# Mutating a minibinder against V-type sodium ATPase subunit G

The target, V-type sodium ATPase subunit G from Bacillota: MYKAAVIGRHDDILAYKAVGLTAYNIEEAEFKDIVKILEKQQYAVIFVTEEIYEQNSEAIDKYTDQVLPAFIAIPGMKGTTGIGMMNIRKCTERAIGADINITE

The starting design, an 85-residue minibinder: SKKTRAEQFKALVASLQNGASREEAIRMMRALGLDQETIDEVVELLEPFLGNPNNPSAEFVIKLAKAIKILLEGMADFFKEVANN

Predicted starting complex, target first:
């Protein structure tokens, strides 16, 4: 079974934890240390709440050329969309460029 | 192609957060190779929010978390193949 985790502040990760994602409370550990653990355990998907994603974007960008782990921004309980909109533009551009023959 | 599918999955999740239309969400899920049962389940779950990017409620976050679990299960073979090679 593949593994997926979520990183964020306590209140922001509760819903994701409830659906079965392994949750890491950023208030209790450093982002880099959490990512080291997740890499060693071969996690495929690492969800990061938008606030924490933005704060650690440089570290996350080091993984851009790898297929896994995949870092994916998600909303916290307040549901901000700023970083999510920018990610949509970037991901859409990459996906369209790579699969230009798939237009539907 | 494995990198492309991972990027398409990231784009799908981002798009769902930002009010993807029903048609766009279905197109993206089909491009990922998700079966119709999975697509229908995600659409039914998120229908009140599709096409509405300004709904940052706790209800939305809960529904999105459930949809993500369904999507991850539908993508399980892909993630297992990449992680265990």
């Amino acid at each position: 079974m593949y593994k997926a985790a979520v990183i964020g502040r306590h209140d922001d990760i509760l819903a994701y934890k409830a659906v079965g994602l392994t949750a890491y409370n950023i208030e209790e550990a450093e982002f880099k240390d959490i990512v080291k653990i997740l890499e060693k355990q071969q996690y495929a998907v690492i969800f990061v709440t938008e606030e924490i994603y933005e704060q650690n974007s440089e570290a996350i960008d080091k993984y851009t050329d790898q297929v896994l782990p995949a870092f994916i921004a998600i909303p916290g309980m307040k549901g901000t969309t700023g970083i999510g909109m920018m990610n949509i533009r970037k991901c859409t551009e990459r996906a369209i460029g790579a699969d230009i023959n798939i237009t539907e | 192609s494995k990198k492309t599918r991972a990027e398409q999955f990231k784009a799908l999740v981002a798009s769902l957060q930002n009010g993807a239309s029903r048609e766009e969400a279905i197109r993206m899920m089909r491009a990922l190779g998700l079966d119709q049962e999975t697509i229908d389940e995600v659409v039914e779950l998120l229908e009140p929010f599709l096409g509405n990017p300004n709904n940052p409620s706790a209800e939305f976050v809960i529904k999105l978390a459930k949809a993500i679990k369904i999507l991850l299960e539908g993508m399980a073979d892909f993630f297992k193949e990449v992680a265990n090679n």

All structures and binding outcomes described here were predicted by computation, not measured.

The site was largely hydrophobic, formed by target strand residues V45, F47 and I72, helical residues A15, Y16 and V19, and loops bearing Y2, V67, L68 and P75. Binder helix 1 lay against target I72, while helix 4 ran from target M77 to the target's N terminus. Each trial introduced mutations into the template, meaning the best design so far, and was judged against it.

## Trial 1: A11->E, A20->V, R27->E and L45->V

Binder A11 in helix 1, A20 in a loop, R27 in helix 2 and L45 in helix 3 all lacked persistent target contacts. The variant ranked lower than the starting design and could not be placed reliably on the target. No direct contact explained this, although the added negative charge or altered internal packing may have disturbed the binder.

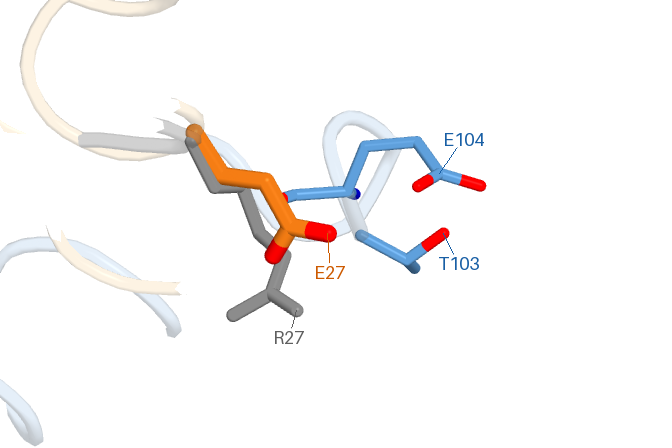
R27->E overlaid on the template's pose, with the old side chain in gray, the new one in orange, and target T103 and E104 in blue. Throughout, dashed lines are the polar contacts of just the one model drawn; the text goes by what most predictions agree on, which may be fewer bonds.

## Trial 2: A65->F and K69->M

In binder helix 4, A65 nestled against target A15, Y16 and V19, and K69 also leaned on that valine. The mutations were predicted to weaken binding. The bound arrangement became uncertain, plausibly because a phenyl ring could not fit where a methyl group had met the target helix, though the methionine may have contributed.

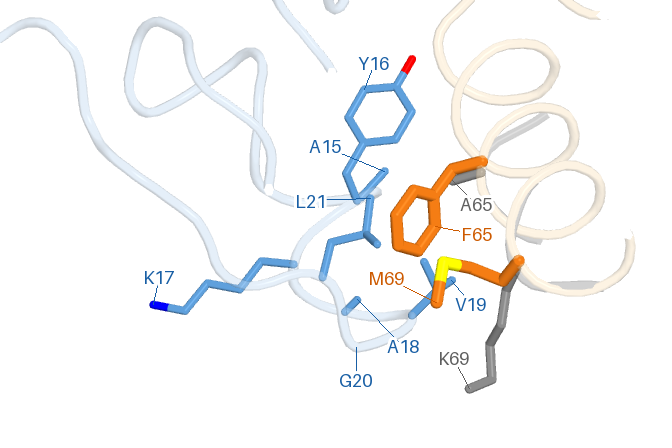
A65->F and K69->M on the template's pose, beside target A15, Y16 and V19.

## Trial 3: A76->L, F79->V and K80->Y

Near the end of binder helix 4, A76 touched target Y2, K80 touched target M1, and F79 sat among target Y2, A44, V45 and L68. This variant was predicted to bind more weakly, and no dependable model of its interface emerged. Valine probably could not fill the aromatic ring's space, but its effect was not separated from those of the two bulky additions.

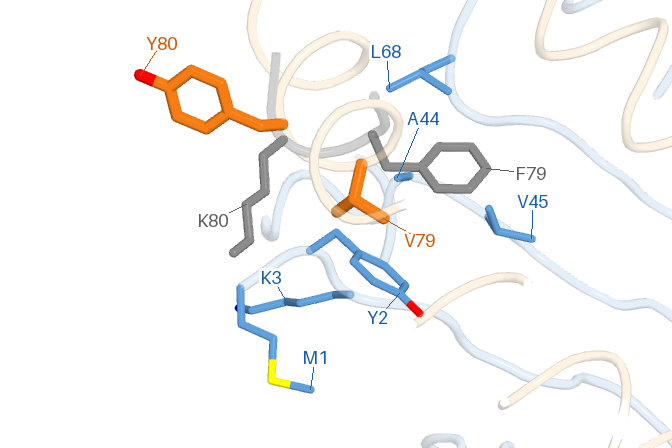
F79->V and K80->Y superimposed on the template's pose, with target M1, Y2, A44, V45 and L68.

## Trial 4: Q17->R, R27->V, P56->A and F78->H

Binder Q17 in helix 1 hydrogen-bonded to the backbone of target A73 and touched target P75, while loop residue P56 met target G79. Binder R27 and F78 (helix 4) had no lasting partners. The ranking was essentially unchanged, and the template was retained. In a different pose, R17 kept the backbone bond and lay against target I72, A56 grazed target P75, and V27 and H78 stayed disengaged. Arginine could apparently stand in for glutamine as a hydrogen-bond donor.

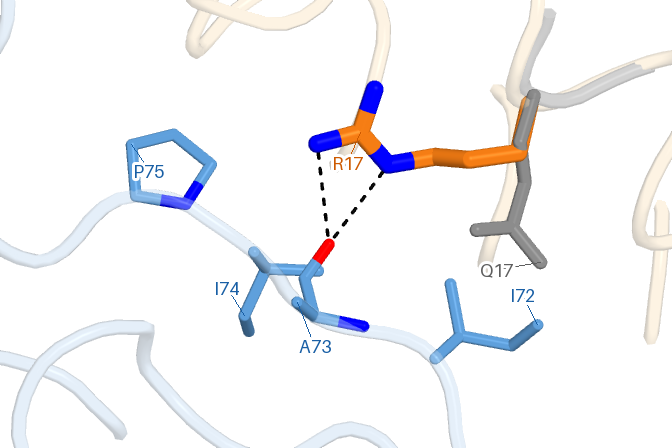
Q17->R near target I72, A73 and P75, with the old binder overlaid on the new pose.

## Trial 5: K10->R, S15->N and L72->A

In binder helix 1, K10 rested on target I72 and S15 had no regular contact. Binder L72 in helix 4 lay against target Y2 and F47, its backbone hydrogen-bonded to the tyrosine. The mutations were predicted to destabilize the complex, leaving its geometry unresolved. Removing leucine's nonpolar surface from the aromatic rings seemed the likeliest cause, although it was not tested alone.

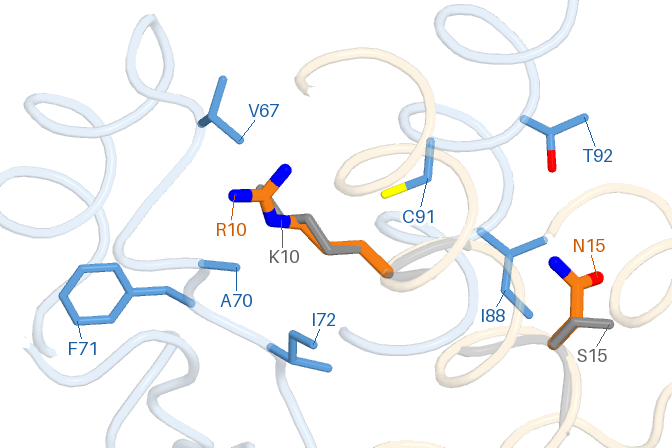
K10->R and S15->N on the template's pose, with target A70, I72, I88 and C91.

## Trial 6: N55->Q

Binder N55 occupied the loop before helix 4 without consistently touching the target. The variant ranked higher and became the template. Q55 made no persistent contact either, and binder F79 lost its contact with target L68, so the interface offered no explanation for the gain.

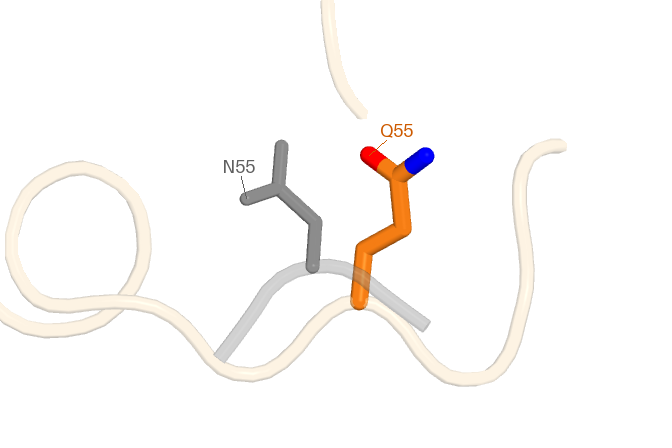
N55->Q, with no target residue near enough to be drawn.

## Trial 7: V13->A, Q17->R and V82->I

In binder helix 1, V13 touched target I72, while Q17 bonded to the backbone of target A73 and lay along target I74 and P75. Binder V82 in helix 4 met target L68. The variant was predicted to bind much more weakly and had no trustworthy placement. Since R17 had been tolerated in trial 4, the likelier causes were reduced hydrophobic cover from A13 or crowding by I82.

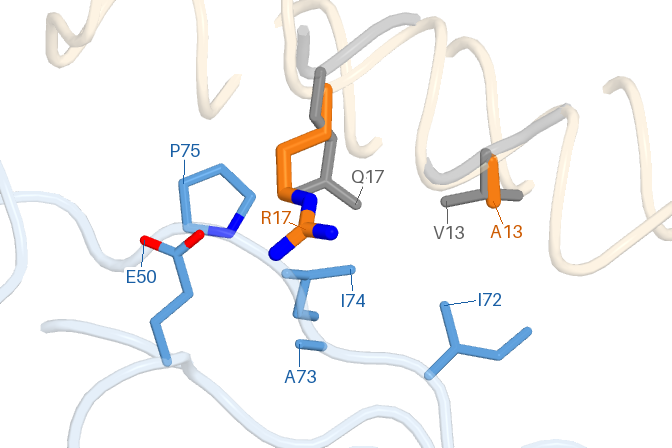
Q17->R and V13->A on the template's pose, beside target E50 and I72 through P75.

## Trial 8: K3->N and I62->F

Binder K3 in helix 1 rested against target V67, and I62 in helix 4 only brushed target A15. The pair ranked lower. N3 still touched target V67, and F62 made fuller contact with target A15, so the contacts did not account for the decline.

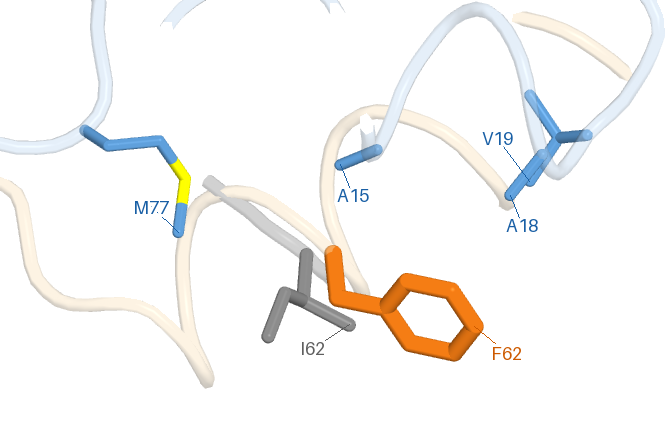
I62->F with target A15, A18, V19 and M77.

## Trial 9: A58->I, A65->L and K69->I

Binder A58, at the start of helix 4, had no stable contact, whereas A65 faced target A15, Y16 and V19, and K69 adjoined target V19. The mutations were predicted to weaken binding greatly, and the binder could not be positioned with confidence. As in trial 2, this suggested little room at position 65, even for a hydrophobic group. Both trials also removed K69, however, so its loss remained an alternative explanation.

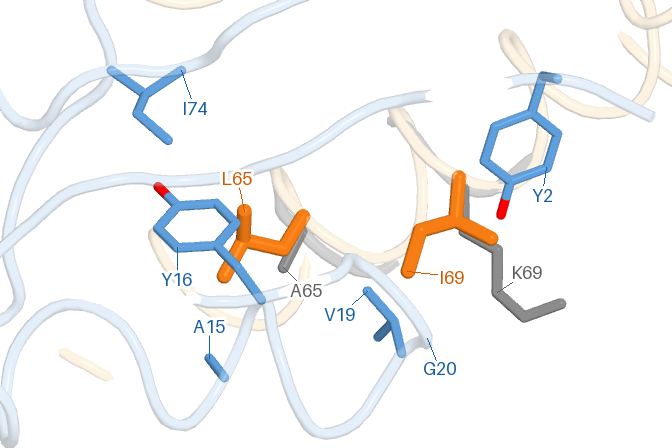
A65->L and K69->I overlaid on the template's pose, near target A15, Y16 and V19.

## Trial 10: S15->G, N52->I, A76->K and K80->D

In this template, binder S15, loop residue N52 and A76 had no sustained contacts, and K80 skimmed target M1. The variant was predicted to bind far more tightly, and all four mutations were carried forward.

K76 now lay against target Y2, while D80 touched target M1 and hydrogen-bonded to the backbone of target Y2. G15 and I52 remained uninvolved. Elsewhere, binder K3 gained a bond to the backbone of target T64, and F79 recovered target L68. Lysine's methylene chain can cover an aromatic ring, and aspartate can accept a bond from a backbone amide, so the pair may have secured the target's N terminus. No single mutation could be credited.

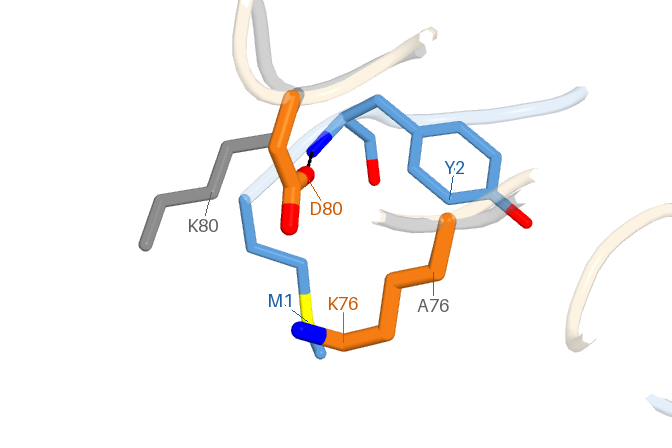
K80->D and A76->K beside target M1 and Y2, with the old binder placed on the new pose.

## Trial 11: K3->H, K10->Y, F60->A and I68->V

Binder K3 bonded to the backbone of target T64 and touched target D65 and V67, while K10 met target I72. In helix 4, F60 grazed target P75 and I68 pressed on target F47. The variant ranked much lower, with no reliable bound structure. Replacing the flexible lysines may have loosened helix 1, while shortening F60 and I68 may have left cavities in the binder or the interface.

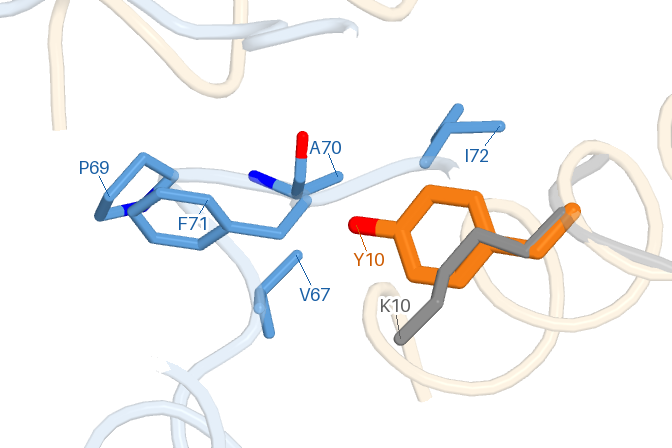
K10->Y on the template's pose, with target V67, A70, F71 and I72.

## Trial 12: F9->W and K66->I

Binder F9 in helix 1 lay on target I72, and K66 in helix 4 had marginal contact with target V19. The mutations were predicted to destabilize the complex severely. W9 reached target V45 as well as I72, and I66 settled against target V19. However, binder K3 lost its bond to target T64, F79 lost target L68, and D80 lost its packing against target M1. The larger ring or the branched isoleucine may have gained local contact at the expense of the overall fit.

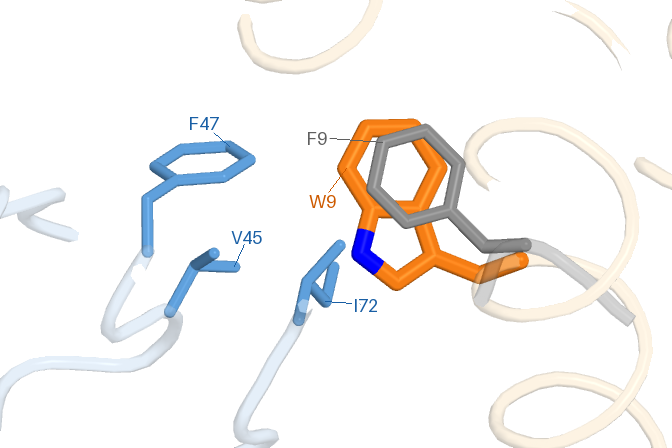
F9->W with target V45, F47 and I72.

## Trial 13: L72->M and D80->W

Binder L72 contacted target Y2 and F47 and bonded through its backbone to the tyrosine. Binder D80 touched target M1 and bonded to the backbone of target Y2. This variant was predicted to bind far more weakly. M72 met target A4, V45 and F47 but no longer Y2, and W80 found no steady partner. Binder K3 and F79 also parted from target V67 and L68, respectively. Releasing target Y2 at both mutated positions was a plausible cause.

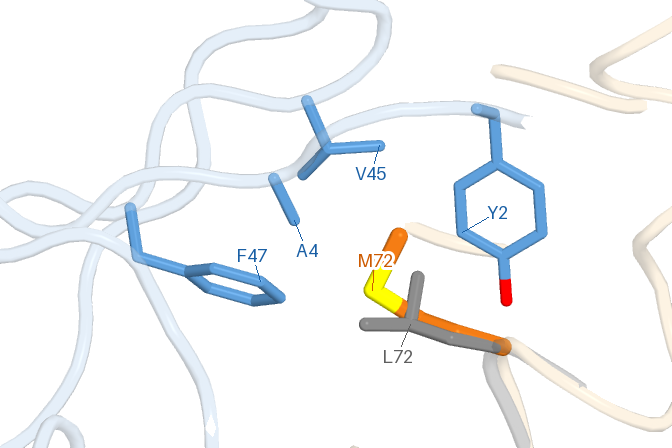
L72->M among target Y2, A4, V45 and F47, with the old binder superimposed on the new pose.

## Trial 14: A58->P and A83->V

At opposite ends of binder helix 4, A58 lightly touched target M77, and A83 just reached target Y2 and L68. The mutations were predicted to strengthen binding, and both entered the template. P58 fitted against target M77 and I88, while V83 and binder F79 both gained contact with target A44. Proline is often tolerated in a helix's first turn, and either modest nonpolar addition may have filled spare room at the edge of the site.

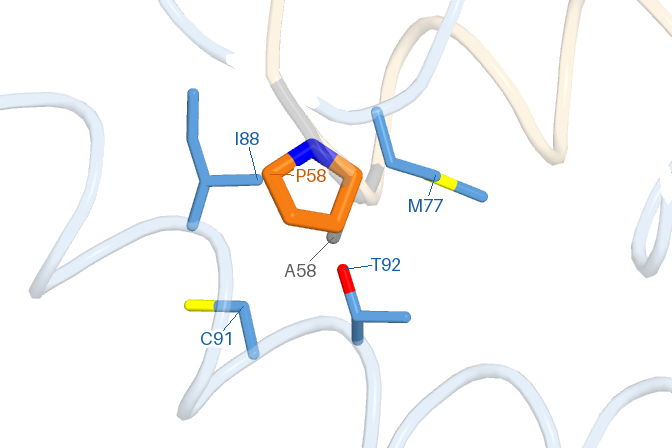
A58->P near target M77 and I88, with the old binder overlaid on the new pose.

## Trial 15: K69->H and L72->K

Binder K69 lay against target V19 and hydrogen-bonded to its backbone, while L72 held target Y2 and F47. The variant ranked far lower. The binder adopted another pose, in which H69 only skimmed target M1 and Y2, and K72 touched target L68. The cost of burying a charge beside the aromatic rings probably contributed, as may the loss of the K69 bond.

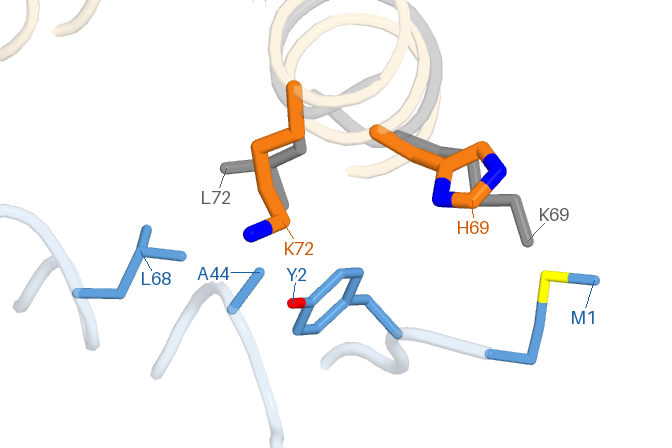
L72->K and K69->H with target M1, Y2, A44 and L68, the old binder being laid onto the new pose.

## Trial 16: V61->M and K66->Y

In binder helix 4, V61 sat among target Y16, P75 and M77, and K66 formed a salt bridge with target D99. The mutations were predicted to weaken binding. M61 contacted target D12, P75, G76 and M77 but left Y16, and Y66 exchanged the salt bridge for contact with target V19. Binder I68 gained target Y16, whereas A65 lost target V19 and V83 lost target A44. The longer methionine may have unseated the helix, or the missing charge pair may have mattered.

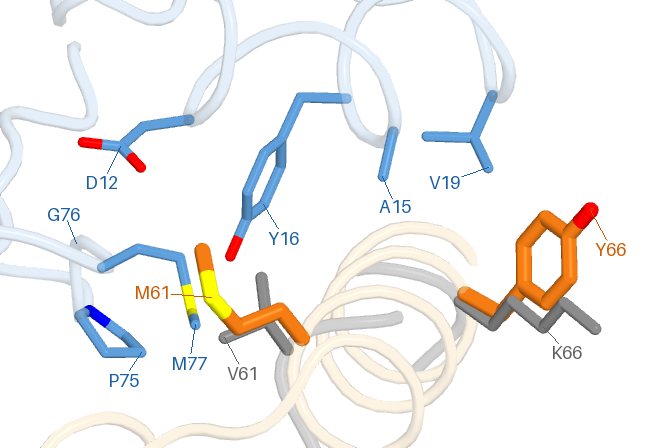
V61->M and K66->Y with target D12, Y16, V19, P75 and M77.

## Trial 17: L72->W, K76->R and V82->M

Along binder helix 4, L72 engaged target Y2 and F47, K76 touched target M1 and Y2, and V82 met target V67 and L68. The variant was predicted to bind much more weakly.

W72 spread over target Y2, K3, A4 and V45, giving up target F47 and the backbone hydrogen bond. R76 kept only target M1, and M82 had no lasting contact. Binder F9 gained target V45 and F47, and K10 traded contact with target A70 for a bond to the backbone of target F71. Binder K3 lost target Q66, and F79 lost target V45. This rearrangement suggested that tryptophan was too large for the leucine's place, though the other mutations could have shared responsibility.

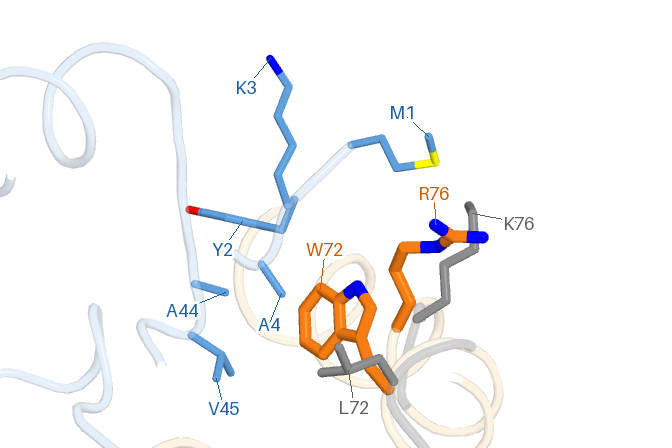
L72->W and K76->R near target M1, Y2, A4 and V45, with the old binder placed on the new pose.

## Trial 18: Q17->T, G33->D and P56->K

Binder Q17 bonded to the backbone of target A73 and touched target P75, while loop residues G33 and P56 had no consistent contacts. The mutations were predicted to stabilize the complex, and the variant became the template. In a shifted pose, T17 kept target P75 without the hydrogen bond, D33 remained disengaged, and K56 brushed target K78, G79 and T80. Binder Q55 gained a backbone-to-backbone bond with target T80. A better fit between these loops may have outweighed the lost bond, but no individual mutation was shown to produce it.

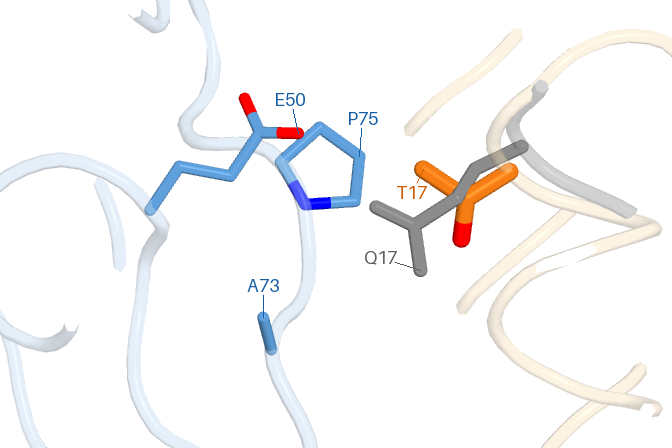
Q17->T with target E50, A73 and P75, the old binder being overlaid on the new pose.

## Trial 19: A6->I, K56->P and D80->K

Binder A6 in helix 1 grazed target V67, and K56 skirted target K78 through T80. Binder D80 touched target M1 and bonded to the backbone of target Y2. Predicted binding was about the same, so the template was kept.

The pose moved, leaving I6 in faint contact with target V67 and A70, P56 without a regular partner, and K80 just reaching target M1 and Y2. Binder F9 gained target F47, but K2 lost target V67, Q55 lost its bond to target T80, and F79 lost target A44. Either neither K56 nor D80 was essential, or the isoleucine compensated for their removal.

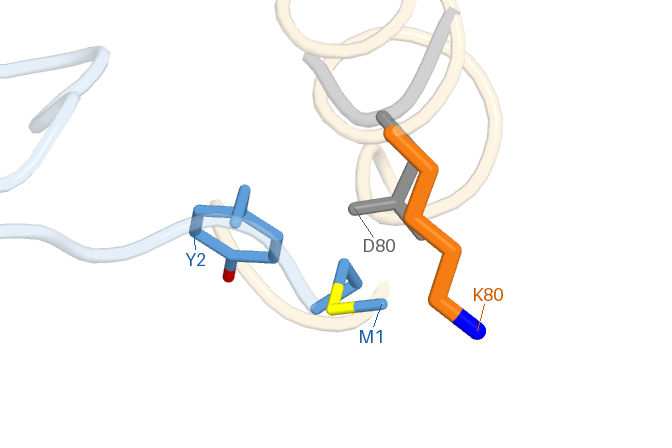
D80->K beside target M1 and Y2.

## The final design

The best design overall came from trial 18: SKKTRAEQFKALVAGLTNGASREEAIRMMRALDLDQETIDEVVELLEPFLGIPNQKSPEFVIKLAKAIKILLEGMKDFFDEVVNN

It carried S15->G, Q17->T, G33->D, N52->I, N55->Q, P56->K, A58->P, A76->K, K80->D and A83->V. It ranked far higher than the starting design, and its interface was predicted with confidence.

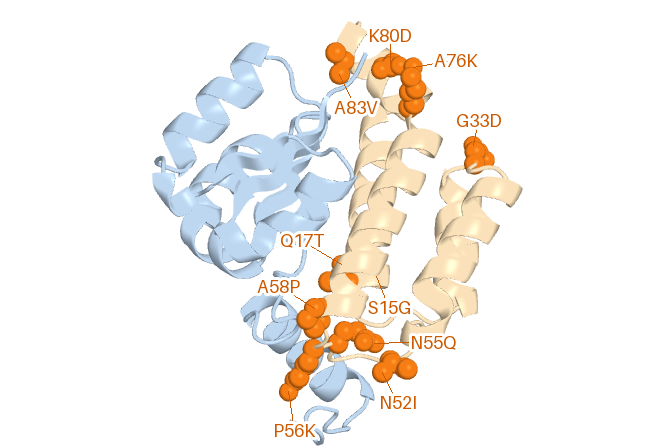
The whole final complex, with the target in pale blue, the binder in pale orange, and side chains that differ from the start as orange spheres.

## What the target wanted from a binder

The predictions favored a closely fitted hydrophobic face on binder helix 4. It placed V61 between target Y16 and P75, the small A65 against the target helix, I68 and L72 on target F47, and the aromatic F79 among target Y2, A44, V45 and L68. Binder L64, K69 and V82 extended this face, while helix 1 covered target I72 with F9, V13 and K10 and reached the backbone of target T64 with K3.

The favored changes lay around this core. Higher-ranking designs added compact nonpolar residues, P58 and V83, at the ends of helix 4, placed K76 and D80 beside target Y2, and brought the binder's Q55 loop against target T80. These features arose from grouped mutations, and a variant lacking K56 and D80 ranked about equally, so none was established as a requirement.

The predictions disfavored variants that resized core side chains or put a charge among them. Every variant replacing binder L72, whether with alanine, methionine, lysine or tryptophan, ranked lower. So did those enlarging F9, V61, A65 or V82, or shrinking V13, I68 or F79, although each carried other mutations too. Because extra local contact often came with losses elsewhere, the predictions favored preserving the shape of the core and making modest additions at its edges.